User: The target is the Fucolectin tachylectin-4 pentraxin-1 domain-containing protein from Crassostrea gigas, possibly one domain of it: MTKAAGNASCATVIIRSKAFNSVAQFQGNVTTDQSSTYRYTAEDPKIDLTADLAVNGKFLNHRGGDCAGTNVDGIHIEAWWNISLPDLAIIYKINLMFRQDITRHYGYHVFINKEDINIEGLASLAPVYHEEDEEHPGVQNIIMFPGGIQGKQMYIYQNKSTPTDIDKSDQKNNVLDICEVEIWGI

The starting minibinder is: SRRFKMLRAARRILRESSDLSREEMRGLRFETHNTNDEATGEPLDELRITASGSEAVLREADRIAEEVQAEADAAQAENDAAQDAYERRRQ

In silico complex, binder last:
């Protein structure tokens, strides 16, 4: 609380509130979706790697069963994952955690939209972030927007083949493996 | 957004618990803003209470601000607890 002194007949009092992680705060009220859902068959029972695994709070990124995952079929030209917040926010930081020990996510894009749109609507928009094409990103990706940007919906979008994926179908870059997402704002 | 929750709280507290006359209430103004922490770039929800007039009006602004601040602090603690619980699920 900040109080500004004025003359004897006037005063201003200021109350402020700080940024928080919308994913943690609104868990259960966010909606997630993705372009396809991989069925992980290495375990019994078999596990669908649904979009909501990226927002369940588990930070275990070395297992295929702990992350949201799209299909690994080698013929899809794009993959996406999205989240919709219950209300418009002002977002200043995104923490994005990929699966470790894989060579994917080269050149991924982040879109932040003021309203819920479907994938076809992204074609006319510019991403707010585009990862470099030359090397795969690390596991933890922190993206900052100083002063904040308005957003209700976010897409993680990928349409680039891995430089080393010729003949290695299990390393295709046009697959998303997202283990955790945090969205910090007000 | 929290700025609107703070504005509604300020209006509720004024309506439900103030002894100010109608004339005195005209000396209170509530405004919401989004501003930034210049050091970190973090956006901030803000309620400003401007008071002009008698000493009673100035004291009332302080009382309302204290109560709104207490509610905002409780909400922030809830945000912090949610984040702590979220992080603990990581093992």
């Amino acid at each position: 609380m900040t109080k500004a002194a004025g003359n004897a007949s006037c005063a201003t009092v200021i109350i402020r509130s700080k940024a928080f992680n919308s994913v943690a705060q609104f868990q259960g009220n966010v909606t997630t979706d993705q372009s396809s859902t991989y069925r992980y068959t290495a375990e019994d029972p078999k596990i669908d790697l649904t979009a909501d695994l990226a927002v369940n709070g588990k930070f275990l990124n070395h297992r295929g069963g702990d992350c949201a995952g799209t299909n690994v079929d080698g013929i899809h030209i794009e993959a996406w994952w999205n989240i919709s917040l219950p209300d418009l926010a002002i977002i200043y930081k995104i923490n994005l955690m990929f699966r470790q020990d894989i060579t994917r996510h080269y050149g991924y894009h982040v879109f932040i939209n003021k309203e819920d749109i479907n994938i076809e609507g992204l074609a006319s928009l510019a991403p707010v972030y585009h990862e470099e094409d030359e090397e795969h990103p690390g596991v933890q990706n922190i993206i900052m927007f100083p002063g904040g940007i308005q957003g209700k919906q976010m897409y993680i979008y990928q349409n680039k083949s891995t430089p080393t994926d010729i003949d290695k179908s299990d390393q295709k870059n046009n697959v998303l493996d997202i283990c955790e997402v945090e969205i910090w704002g007000i | 957004s929290r700025r609107f929750k703070m504005l509604r709280a300020a209006r509720r507290i004024l309506r439900e618990s103030s002894d100010l006359s109608r004339e005195e209430m005209r000396g209170l103004r509530f405004e919401t803003h989004n501003t930034n922490d210049e050091a970190t770039g973090e956006p901030l929800d803000e309620l400003r209470i401007t008071a002009s007039g008698s000493e009673a009006v100035l004291r009332e602004a302080d009382r309302i601000a204290e109560e709104v601040q207490a509610e905002a602090d409780a909400a922030q603690a809830e945000n912090d607890a949610a984040q702590d619980a979220y992080e603990r699920r990581r093992q």

Where do they meet?

Expert: The binder's second strand pairs with the target from Ser9 to Ser17, while its third helix reaches target residues including Phe20, Gly57 and Glu182. All structures and binding effects here are computed and may be mistaken.

User: What does R48Y do in the second strand?

Expert: Predicted binding is reduced. Binder Arg48 lies against target Ile14, but with tyrosine no reliable bound arrangement emerges. A rigid ring may fit there less easily than a flexible chain.

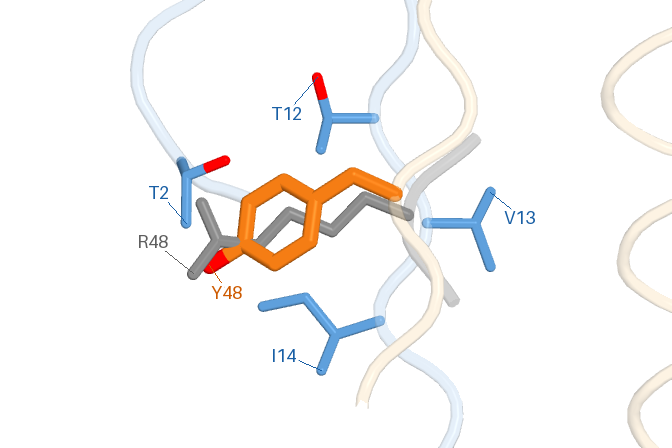
R48Y near target Thr12, Val13 and Ile14, with the old side chain gray, the new one orange and target residues blue. Here and below, any dashes link polar atoms that lie close in one sampled model; the text goes by what most predictions agree on, which may be fewer bonds.

User: And P43Y/I49E, in the same strand?

Expert: Computed binding goes down sharply, leaving the binder's placement uncertain. Its Pro43 ordinarily nestles against target Ile90, Tyr92 and Ile186, and its Ile49 against target Ile15. Either added bulk or a charge on a nonpolar surface could be responsible.

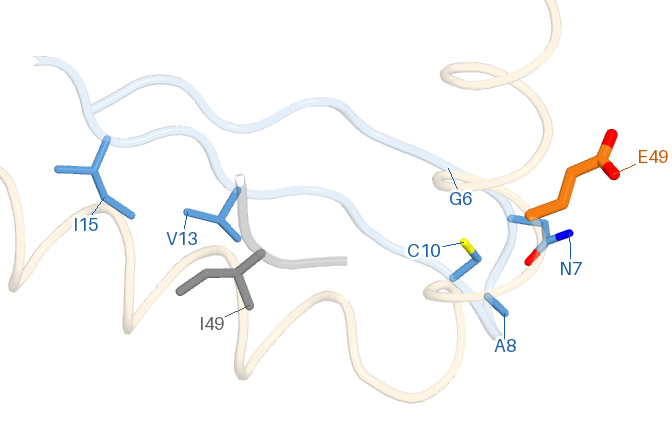
I49E laid onto the earlier pose, near target Val13 and Ile15.

User: How about R2N/Q76I, in the first and third helices?

Expert: The modelled interaction gets much weaker, with no dependable complex. In the starting binder, Arg2 hydrogen-bonds to target Ser17 and Gln76 to the backbone of target Lys18. Isoleucine's side chain cannot make such a bond, though this design cannot separate the changes.

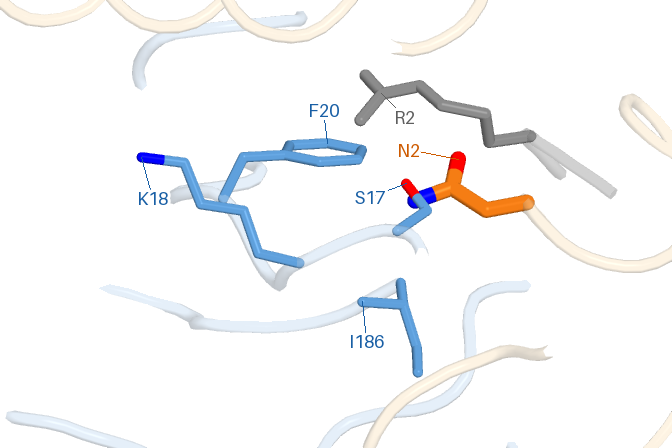
R2N near target Ser17, Lys18 and Phe20.

User: What about N36V/A72M, in the first strand and third helix?

Expert: Predicted binding is improved, making this the current lead. Binder Val36 rests on target Gly147 as asparagine did, and binder Met72, like alanine, only grazes target Ile15. Target Ser17 trades a hydrogen bond from binder Arg2 for one from Asp45. Valine's preference for strands may help, but the contacts give no clear explanation.

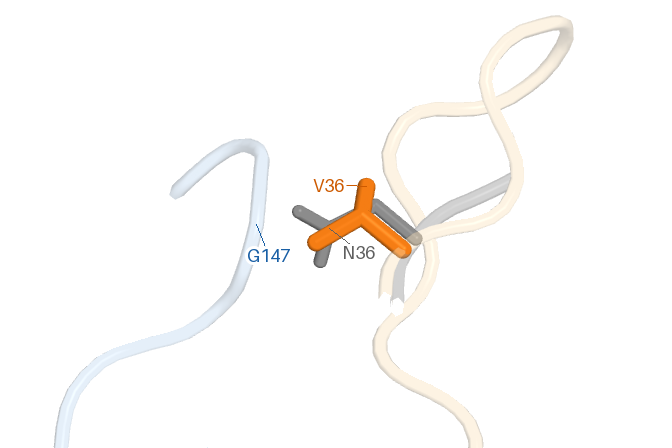
N36V beside target Gly147.

User: What follows from adding D45Y/Y86R?

Expert: Computed binding goes down. Binder Tyr45 keeps the backbone pairing with target Ser17 and reaches target Ile90, but loses aspartate's additional bond to Ser17. In the third helix, Arg86 forms a salt bridge with target Glu180 and bonds to the target backbone at Val55 instead of Val181. The new contacts apparently do not repay the losses.

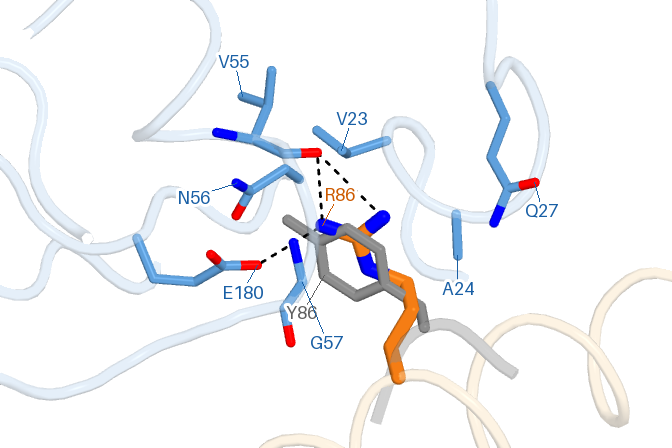
Y86R among target Val23, Ala24, Val55, Gly57 and Glu180.

User: And N34V, in the first strand?

Expert: The modelled interaction gets stronger, and this becomes the current lead. Binder Asn34 touches target Ile90, whereas valine touches both Ile90 and Ile186. A nonpolar side chain plausibly suits these isoleucines better, even though binder Asp45 gives up its additional bond to target Ser17.

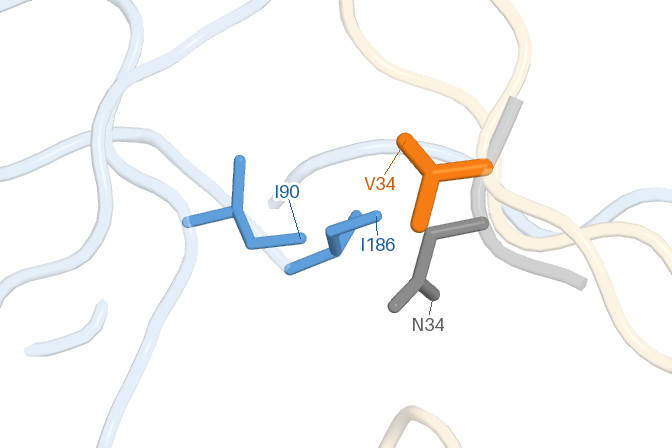
N34V beside target Ile90 and Ile186.

User: How does R2N/N79Q fare?

Expert: Computed binding goes up, so both changes join the current lead. Binder Asn2 keeps arginine's hydrogen bond to target Ser17 and sits against that serine instead of Phe20. Binder Gln79 stays on target Phe20 but loses the bond to target Gln25. The contacts do not explain the gain. It does hint that Q76I drove the earlier loss, although the surrounding design differs.

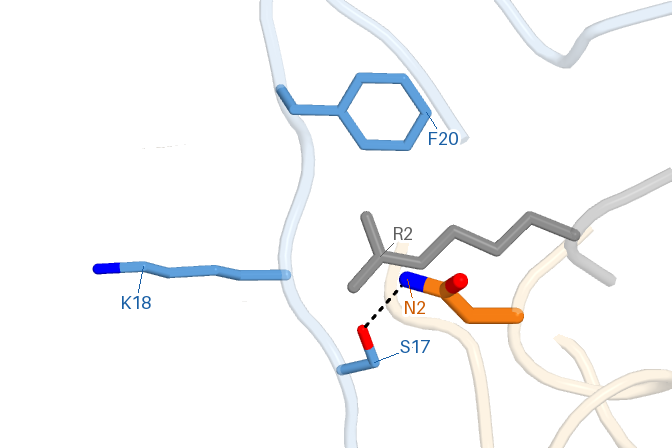
R2N beside target Ser17, Lys18 and Phe20.

User: What happens with P43F/R89L?

Expert: Predicted binding is greatly reduced, and the binder has no trustworthy placement. The changes remove binder Pro43 from its hydrophobic patch and binder Arg89, which bonds to the backbone of target Asn56. Both designs with a large aromatic at position 43 fare badly, suggesting that compact proline fits better, though each carries another change.

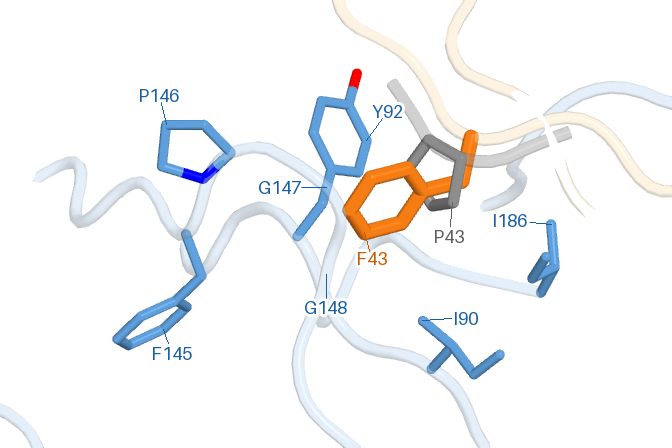
P43F laid onto the earlier pose, near target Ile90, Tyr92 and Ile186.

User: And I49T/A51E, along the second strand?

Expert: The modelled interaction gets far weaker, with no convincing complex. In the current lead, these binder positions pair through their backbones with target Val13 and Ala11, and Ile49 also covers target Ile15. Polar or charged side chains may unsettle this nonpolar stretch.

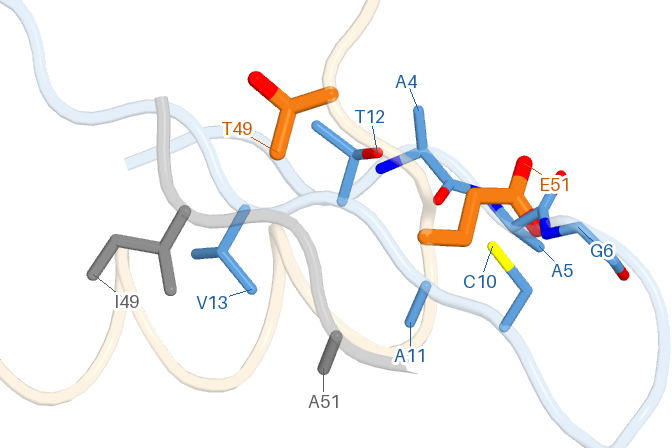
I49T/A51E laid onto the earlier pose, near target Ala11, Thr12 and Val13.

User: What does E42T do, earlier in that strand?

Expert: Computed binding drops steeply. Binder Glu42 touches target Ala19 and Tyr92 and hydrogen-bonds to the Ala19 backbone. Threonine keeps only Tyr92, probably because it is too short to reach Ala19. Some third-helix contacts also disappear.

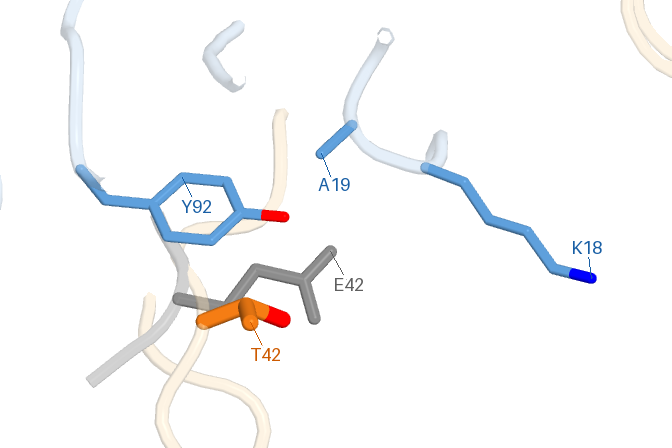
E42T near target Lys18, Ala19 and Tyr92.

User: How about R3Y/S52Q?

Expert: Predicted binding is reduced. In the first helix, Tyr3 settles against target Ile90 and Ile186, which arginine only skims. Binder Gln52, like serine, hardly meets the target. Despite other new packing, binder Asn2 loses target Ser17 and binder Asp45 loses target Ile186, so the ring may gain its contacts at its neighbours' expense.

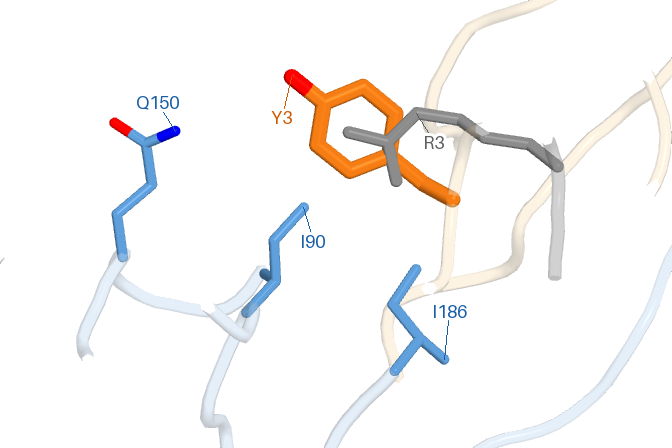
R3Y near target Ile90, Gln150 and Ile186.

User: And R89M/R90E, at the end of the third helix?

Expert: The modelled interaction weakens greatly. Binder Met89 loses arginine's bond to target Asn56. Binder Glu90 still touches target Phe59, but loses the backbone bond to target Gly57 and the salt bridges with target Glu180 and Glu182. Placing an acid near those acids is a likely cost, though either change could contribute.

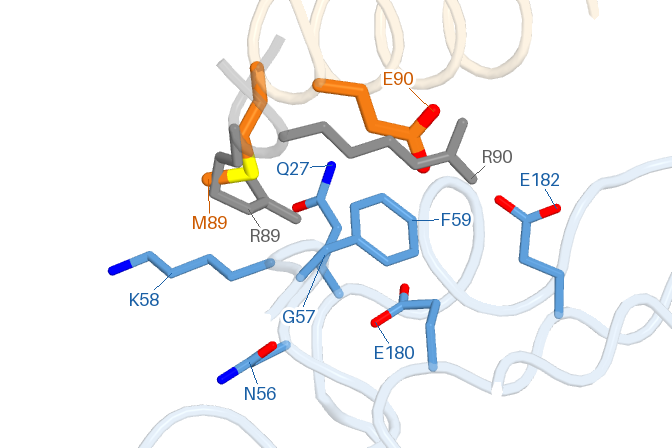
R89M/R90E near target Asn56, Gly57, Phe59, Glu180 and Glu182.

User: What about T35S/A51V, one in each strand?

Expert: Computed binding goes down a long way. Binder Ser35 loses threonine's faint contact with target Arg16, while binder Val51 keeps the backbone bond to target Ala11. Those local effects explain little. Other contacts shift, and binder Glu42 leaves target Ala19, which may matter more.

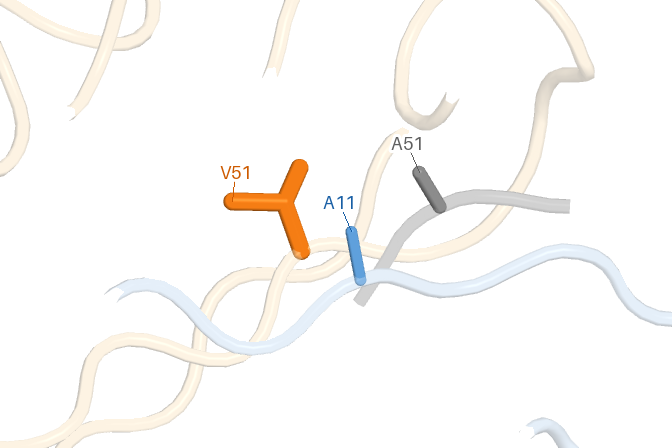
A51V beside target Ala11, with the old binder laid onto the new pose.

User: What is the effect of E42D?

Expert: Predicted binding is sharply reduced. Binder Asp42 keeps target Tyr92 but loses Ala19, and binder Val36 and Gly41 both lose target Gly147. The charge is the same and the chain one carbon shorter, so reach appears important.

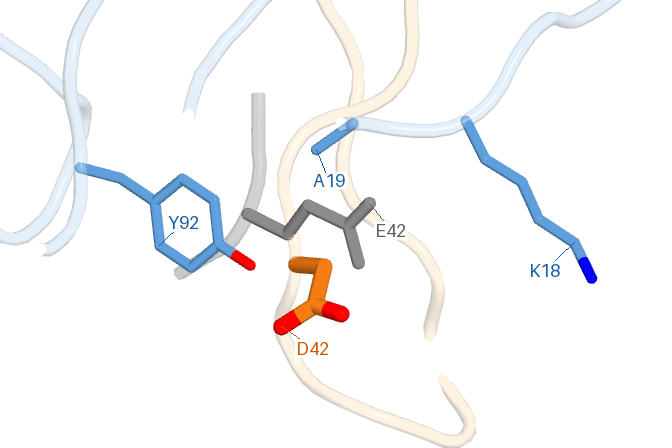
E42D near target Lys18, Ala19 and Tyr92.

User: And E42Y/L47M?

Expert: The modelled interaction gets much weaker. Binder Met47 preserves the backbone pairing with target Ile15. Binder Tyr42 holds target Tyr92 but not Ala19, and the contacts with target Gly147 vanish. This resembles the aspartate design and suggests that size cannot replace glutamate's bonding geometry, although L47M may contribute.

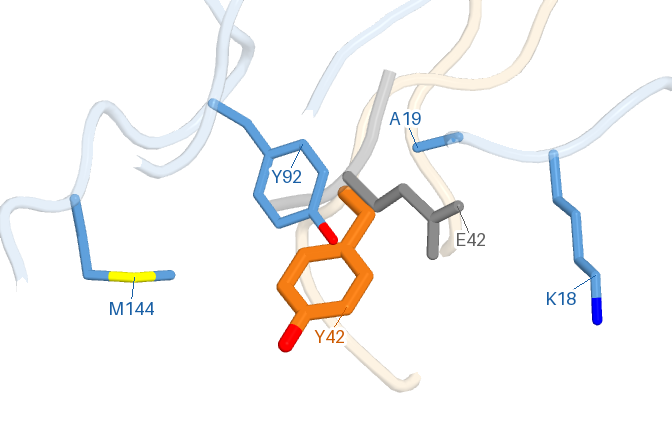
E42Y near target Lys18, Ala19, Tyr92 and Met144.

User: Which design is best overall, and what does this target want?

Expert: The best carries R2N/N34V/N36V/A72M/N79Q, with a confidently modelled interface and predicted binding greatly improved over the start: SNRFKMLRAARRILRESSDLSREEMRGLRFETHVTVDEATGEPLDELRITASGSEAVLREADRIAEEVQAEMDAAQAEQDAAQDAYERRRQ

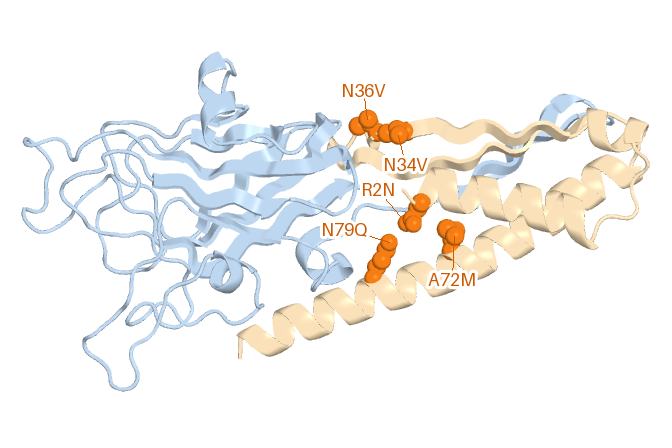
The final complex, with the target pale blue, the binder pale orange and side chains that differ from the start as orange spheres.

The predictions favor a binder strand paired with target Ala11, Val13, Ile15 and Ser17, keeping nonpolar Ile49, small Ala51 and Arg48 rather than tyrosine. The target's Ile90, Tyr92 and Ile186 patch seems to suit compact nonpolar side chains such as binder Val34 and Pro43. Binder position 42 needs glutamate's reach to the target's Ala19 backbone. In the third helix, the predictions favor keeping Gln76 by target Lys18, Tyr86 against target Val23 and Ala24, Arg89 bonded to target Asn56, and positive Arg90 facing target Glu180 and Glu182.

They disfavor shortening binder Glu42 and, judging from paired changes, large rings at binder positions 3, 42 and 43, polar replacements for Ile49, and an acid at position 90. The evidence for individual side chains is clearest for binder Val34, Glu42 and Arg48, whose positions are each changed alone.